Nanobody design against adenine phosphoribosyltransferase

The target is adenine phosphoribosyltransferase from Drosophila pseudoobscura pseudoobscura: MSQVSAEDKLDYVKSKIGEYPNFPKEGILFRDIFGALTDPKACVYLRDLLVQYIRQSQPEVEVIVGLDSRGFLFNLLLATELGVGYTPIRKKGKLAGEVVSVEYQLEYGSDTFELQRTAIQPGQKVVIVDDLLATGGSLLAASELVRKVGGVVLESLVVMELVGLDGRKKLDCKVHSLIKY

The starting nanobody, numbered sequentially like the target: QVQLVESGGGVVQPGRSLRLSCAASGSDFVLIAMGWYRQAPGKQRELVASINLLEDLINYADSVKGRFTISRDNSKNTMYLQMNSLKPEDTAVYYCYAIAIDRRSSSRYDFYDYWGQGTQVTVSS

Folding the sequences together gives this model.
């Protein structure tokens, strides 16, 4: 009986990622996770790869944290498979109750991310999961929020990384990407 | 804010070469795509060539394929256009163009467009 290797699963998932040249603007090569998510086999393989990685690398994980919005696609599934809790990080004004927040100043305005204060207990071990590592700003914000409530960031895990944007360099935790572009 | 400064334009005879450069400043931005546009008198601005950050998407206008080569040096935030076998119809103002993402932003699709002031290229006998 043959078994599909992790390498073969990864190749299959990568083959289903949509690529759209010159979208939304001339010179952009847009990579679309939704191309893979519409394929049932790619969904199963992606789940297997993420769960297997976390079990091997971070068996002590206690909470999965996901980011608004595409990070949410995996998080409940992963938490259920791993037997741990899940909590979201959301943009300003979308979480009920008492929140902690981080705000980043931008050229034209600011971004604010929030986490419910009671969602993570002090000392709880967290893996942050998102679909894409680009500039690293969202993952950095997530790490800061987890630490603000006393959580321990074990690792950030993403499906896709745009290596040329150097987002990994601004993060101060272990970072793993399944697919590097 | 990103600023783009072109250089390398000038007057040349047909069949000769020029190399345009576009230097970008703005430490809080990543230039995820860059390109050259040109505008001849009385004509609309048209794409000449574009190149993305990863250099896995490069486009050329049909009129320049095989003659022009776009490249970029990401360590210097500089883009180049090597223009060989120049023709009188290549005479135009050449504009540097860039699409940027703010490094501080959590948004993955908030793109900012920037244009240079242009550099004149004149190909004449």
């Amino acid at each position: 009986m043959s078994q599909v290797s992790a390498e073969d699963k990864l190749d299959y998932v990568k083959s289903k990622i949509g690529e759209y040249p010159n979208f939304p603007k001339e010179g952009i090569l847009f990579r679309d996770i939704f191309g893979a998510l519409t394929d049932p086999k790619a969904c199963v393989y992606l789940r297997d790869l993420l769960v297997q990685y976390i079990r091997q690398s971070q068996p002590e994980v206690e909470v999965i944290v996901g980011l608004d919005s595409r990070g949410f696609l995996f998080n409940l599934l992963l938490a259920t498979e791993l037997g741990v809790g899940y909590t979201p990080i959301r943009k300003k004004g979308k979480l009920a109750g008492e929140v902690v927040s981080v705000e980043y100043q931008l050229e034209y305005g600011s971004d604010t991310f929030e986490l419910q204060r009671t969602a993570i207990q002090p000392g709880q071990k967290v893996v942050i999961v998102d679909d894409l590592l680009a500039t690293g700003g969202s993952l950095l914000a997530a790490s800061e929020l987890v630490r603000k409530v006393g959580g321990v960031v074990l690792e950030s895990l993403v499906v896709m990384e745009l290596v040329g944007l150097d987002g990994r360099k601004k993060l101060d935790c272990k970072v793993h990407s399944l697919i590097k572009y | 804010q990103v600023q783009l400064v072109e250089s390398g334009g000038g007057v040349v005879q047909p069949g000769r070469s020029l190399r345009l450069s576009c230097a970008a400043s703005g430490s809080d931005f990543v230039l995820i795509a860059m390109g050259w546009y040109r505008q001849a008198p009385g004509k609309q601005r048209e794409l000449v060539a574009s190149i993305n950050l990863l250099e896995d998407l490069i486009n050329y206008a049909d009129s320049v394929k095989g003659r022009f080569t776009i490249s970029r040096d990401n360590s210097k935030n500089t883009m180049y256009l090597q223009m060989n076998s120049l023709k009188p119809e290549d005479t135009a103002v050449y504009y540097c163009y860039a699409i940027a993402i703010d490094r501080r932003s959590s948004s993955r699709y908030d793109f900012y467009d920037y244009w240079g002031q242009g550099t004149q290229v004149t190909v004449s006998s």

All structures and binding changes here are computed predictions, not experimental observations.

With the starting nanobody as the template, what does D56V+R104W do? In CDR2, D56 forms a salt bridge with target R31, and in CDR3, R104 rests against target L106. Predicted binding is about unchanged, so the template stays. V56 has no steady partner, and W104 lies against target K170. New contacts elsewhere, including a hydrogen bond from binder N52 to the backbone of target G27, may offset the lost salt bridge.

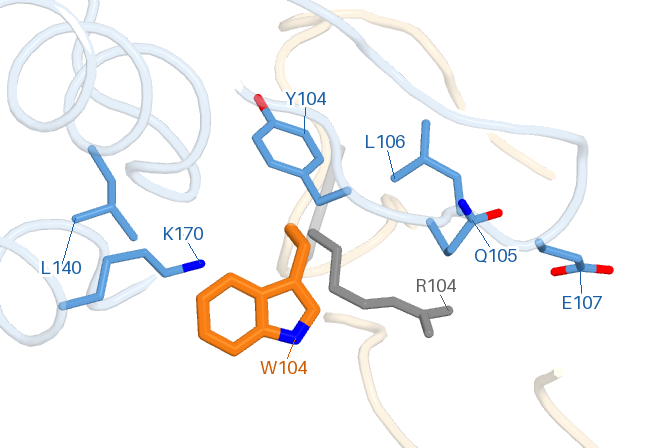
R104W near target L106 and K170, with the old side chain gray, the new one orange and target residues blue. In every panel, a dashed line is a polar contact in that particular model; the text goes by what most predictions agree on, which may be fewer bonds.

How does Y109D fare, given that this CDR3 tyrosine packs against target F30 and R70 and hydrogen-bonds to R70? The design is expected to bind about as well as the template and is not kept. D109 only grazes R70, so the ring's contacts seem dispensable here.

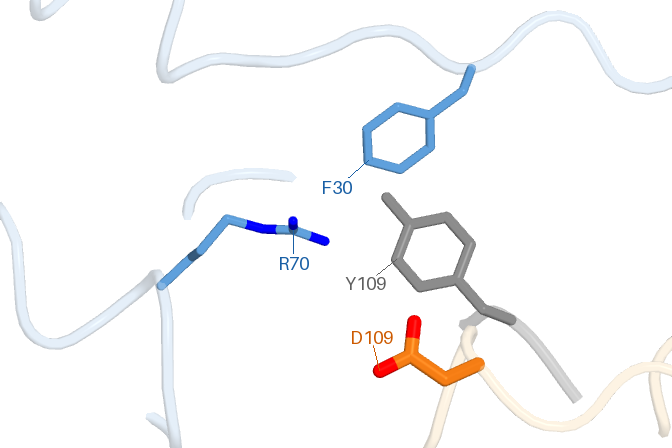
Y109D with target F30 and R70.

What about D102L+Y109F? In CDR3, D102 hydrogen-bonds to the backbone of target E107, while Y109 meets target F30 and R70. This design is expected to be a weaker binder and is dropped. It has no reliable modelled placement, so new contacts cannot be read. Both replacements remove hydrogen-bonding groups, but their effects cannot be separated.

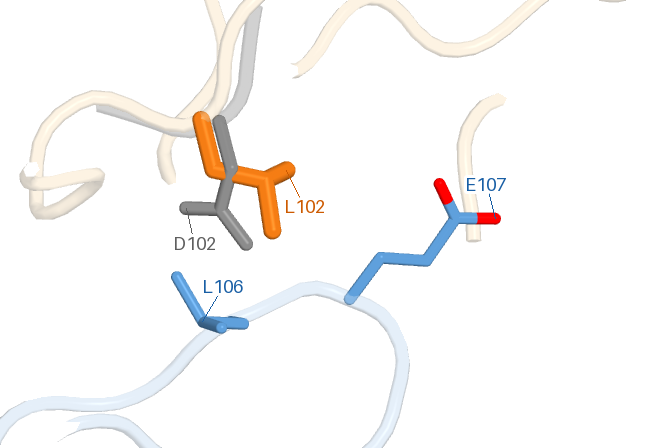
D102L with target L106 and E107.

What follows from N52L+D102L, where N52 in CDR2 brushes target G27 and L29, and D102 bonds to the target's E107 backbone? A much weaker binder is expected, again with no dependable placement, and the template stands. The shared D102L is a suspect, since leucine cannot accept aspartate's hydrogen bond, but it is never tested alone.

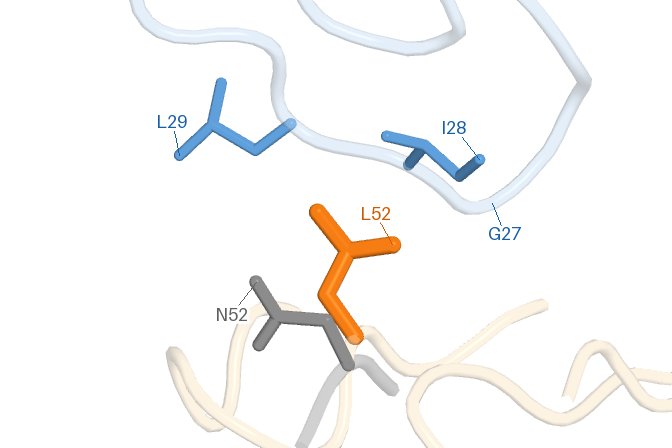
N52L with target G27, I28 and L29.

Does R103L matter, when this CDR3 arginine hydrogen-bonds to target K170 through its backbone? The design is expected to be a weaker binder and is set aside. Its position on the target is uncertain. Leucine has the same backbone, so the old contact does not explain the result; a hydrophobic side chain may simply suit this spot poorly.

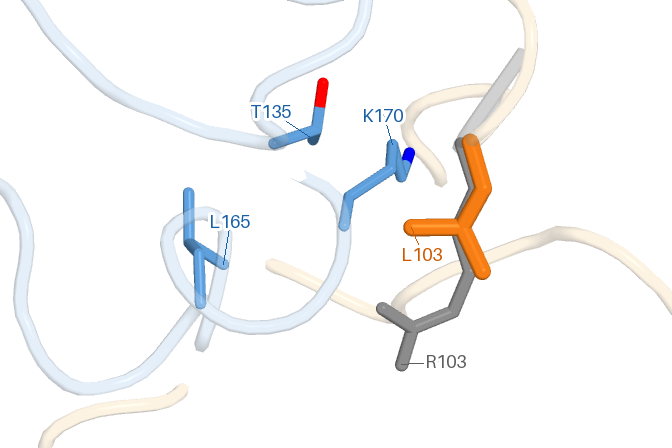
R103L with target T135, L165 and K170.

What happens with Y97S, at the base of CDR3, where tyrosine only skims target K25? Expected binding holds level, and the template is retained. S97 makes no lasting contact with the target, and the ring probably contributes little to this interface.

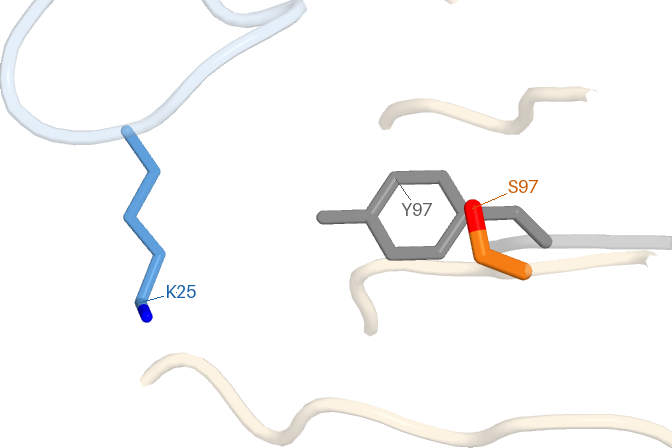
Y97S with target K25.

How does R103Q+S106N compare? In CDR3, R103 has its backbone bond to target K170, while S106 hydrogen-bonds to target D111 and touches F113 and S138. No real change in binding is predicted, and neither replacement is kept. Q103 preserves the backbone bond, suggesting that a polar residue can serve without a charge. N106 gives up the D111 bond but reaches target Y104, F113, G137, S138 and A141, so there is room for more than serine.

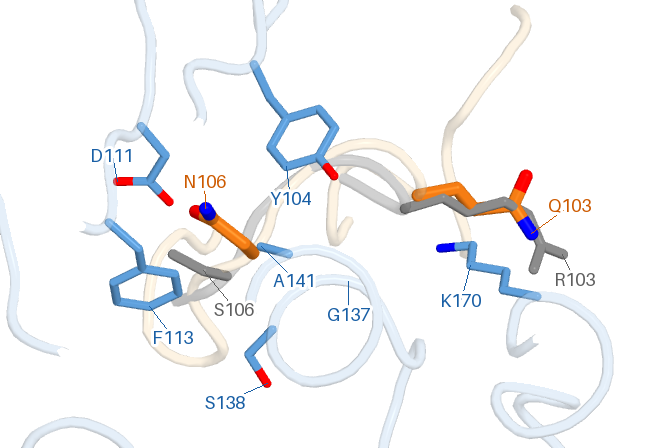
S106N and R103Q with target Y104, D111, F113, S138, A141 and K170.

What is the effect of I99V+R108K in CDR3? I99 packs against target K25 and I28. R108 forms salt bridges with target D130 and D131 and touches L132, but lies near the target's positive R70. The design is expected to be a stronger binder and becomes the template.

V99 keeps the same partners. K108 keeps the salt bridges and L132 packing without the close approach to R70, so reduced repulsion is a plausible reason, though neither replacement is isolated. The gain comes despite losing binder D102's bond to target E107, which therefore seems not to be essential.

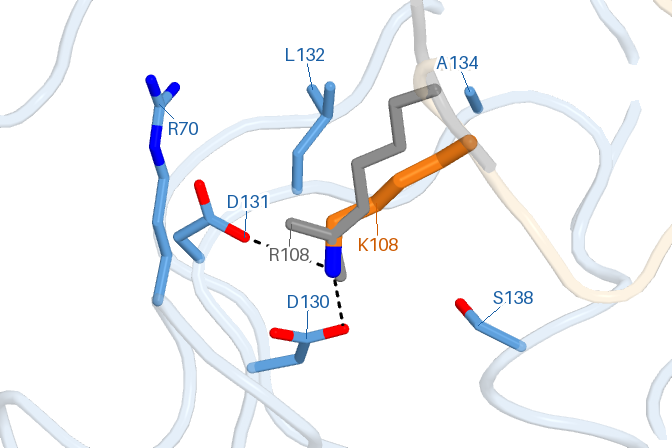
R108K with target R70, D130, D131 and L132.

On this template, what does N59E do to a CDR2 position that hydrogen-bonds to target N22? The design is expected to be an equally good binder, and the template stays. E59 keeps the bond but brings a negative charge near target E26, and binder S50 loses its hold on E26. These apparent drawbacks do not show in the outcome.

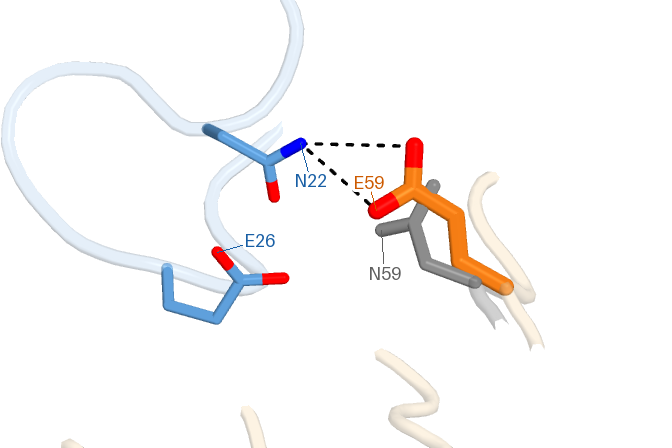
N59E with target N22 and E26.

Where does N59V+F111I lead? N59 bonds to target N22, and F111 in CDR3 lies against target P24, K25 and I28. The expectation is a far weaker binder, and the pair is discarded. V59 cannot hydrogen-bond through its side chain and scarcely reaches N22 or E26, while I111 retains P24 and K25 but loses I28. Both changes loosen the grip on the same target loop, and either could be responsible.

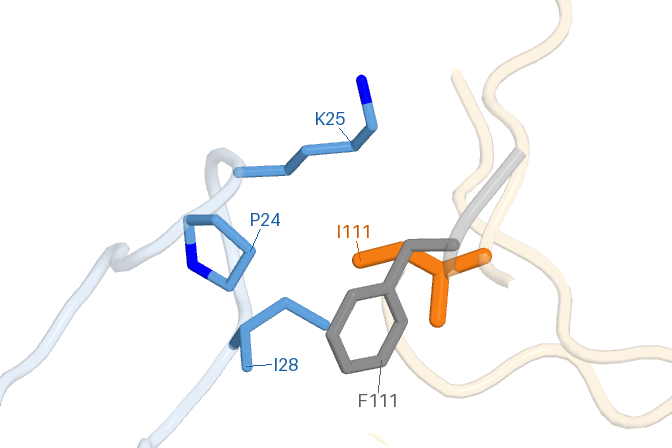
F111I with target P24, K25 and I28.

What does S106I bring, in place of the serine that bonds to target D111 and touches F113 and S138? A stronger binder is expected, and this design is the new template. I106 packs against target Y104, D111, T112, F113, S138 and A141, and the backbones of binder I106 and S107 both hydrogen-bond to D111. Asparagine reaches much of this pocket with no gain in its paired design, which suggests that hydrophobic bulk suits the aromatic rings and alanine better than size alone.

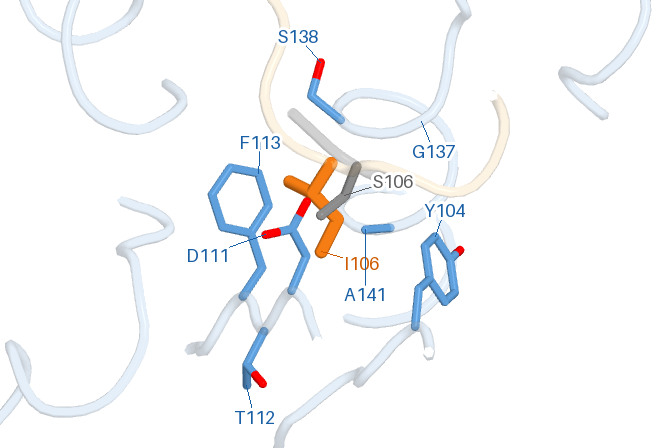
S106I with target Y104, D111, T112, F113, S138 and A141.

How does E55D+S107Y turn out? E55 in CDR2 has no steady target partner, and S107 in CDR3 offers a backbone bond to target D111. This design is expected to be a stronger binder and takes over as the template.

D55 touches target L29 and forms a salt bridge with R31, which binder D56 gives up. Y107 keeps the backbone bond, packs against target K91, D111, T112 and F113, and hydrogen-bonds to the T112 backbone. Since the salt bridge merely changes hands, the tyrosine's added surface may matter more, but the pair is only tested together.

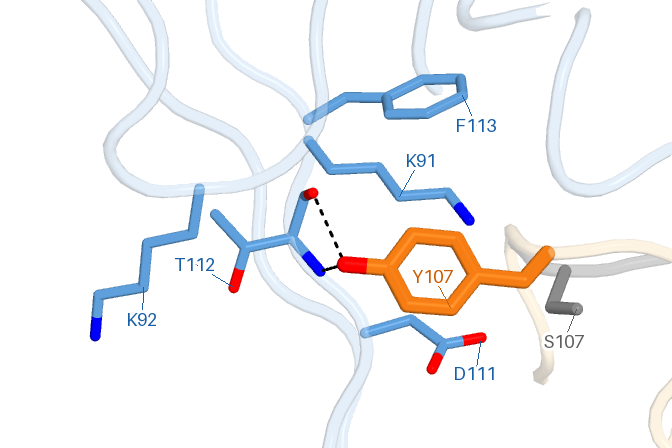
S107Y with target K91, D111, T112 and F113.

What comes of Y107K+F111W, with Y107 spread over target K91, D111, T112 and F113, and F111 on target P24, K25 and I28? The design is expected to be a weaker binder, so the template remains. K107 forms a salt bridge with D111 but loses the tyrosine's other partners, while W111 keeps its contacts and adds target F30. The charge pair may be poor compensation for broad packing, although tryptophan's bulk could also be a burden.

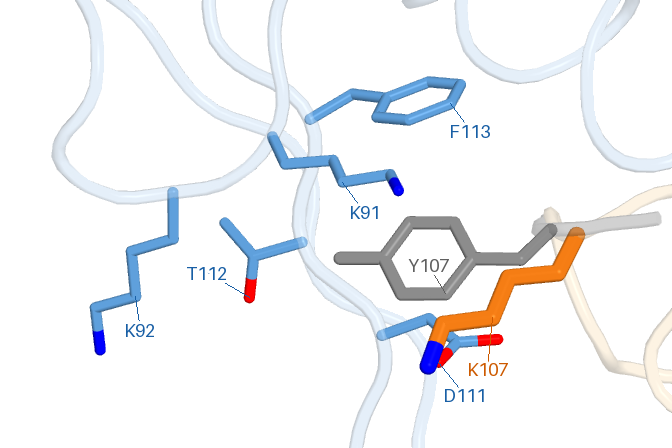
Y107K with target K91, D111, T112 and F113.

What about I32L+Y109D? I32 in CDR1 touches target I28 and L165, while Y109 now packs against target F30 and L132 and bonds to R70. Predicted binding stays much the same, and the design is not adopted. L32 keeps both hydrophobic partners. D109 has no steady contact, again suggesting that this tyrosine is optional.

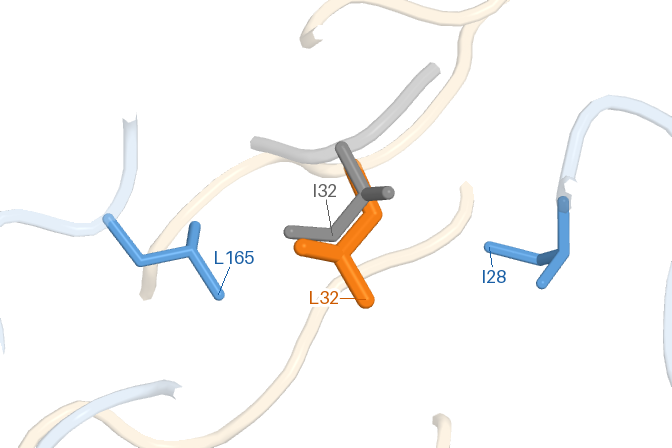
I32L with target I28 and L165.

How does R104G+Y114Q fare in CDR3, where R104 rests on target L106 and Y114 brushes target Y108? A weaker binder is expected, and the template is unchanged. G104 only grazes target Y104 and K170, Q114 has no stable partner, and binder D102 and S105 lose their contacts with target E107 and L106, respectively. Tryptophan is tolerated at 104 in an earlier pair, so glycine's flexibility may unsettle the loop, though Y114Q could contribute.

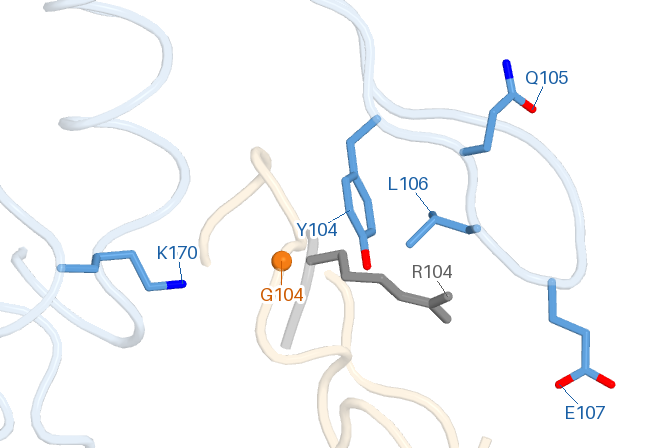
R104G with target Y104, L106 and K170.

The best design overall carries E55D+I99V+S106I+S107Y+R108K. It is expected to be a much stronger binder than the starting nanobody, and its interface is modelled with confidence.

Its sequence is: QVQLVESGGGVVQPGRSLRLSCAASGSDFVLIAMGWYRQAPGKQRELVASINLLDDLINYADSVKGRFTISRDNSKNTMYLQMNSLKPEDTAVYYCYAVAIDRRSIYKYDFYDYWGQGTQVTVSS

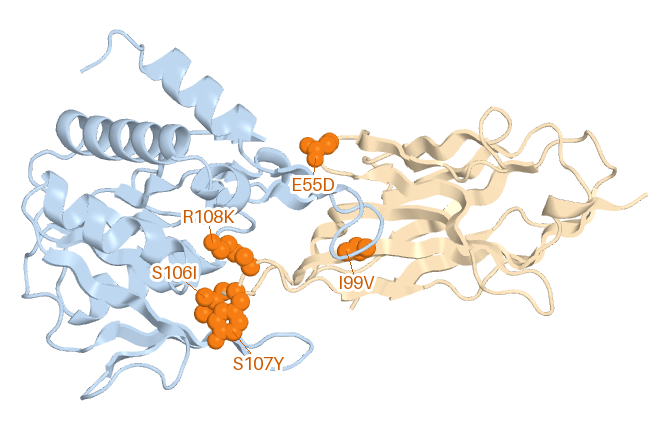
The final complex, with the target pale blue, the binder pale orange and side chains that differ from the start as orange spheres.

For this target, the predictions favor a CDR3 with hydrophobic isoleucine at 106, filling the pocket by target Y104, F113 and A141. This is the only gain traced to a single replacement. Paired changes support tyrosine at 107 along target D111 to F113, lysine at 108 facing target D130 and D131, valine at 99 against target K25 and I28, and aspartate at 55 facing target R31. They also favor keeping a hydrogen-bonding residue at binder 59 and phenylalanine at 111 against the target loop from N22 to I28.

Binder positions 97 and 109 appear more forgiving. The predictions argue against leucine at 103 and, less certainly because they come in pairs, against leucine at 52 or 102, glycine at 104, valine at 59, lysine at 107, and isoleucine or tryptophan at 111.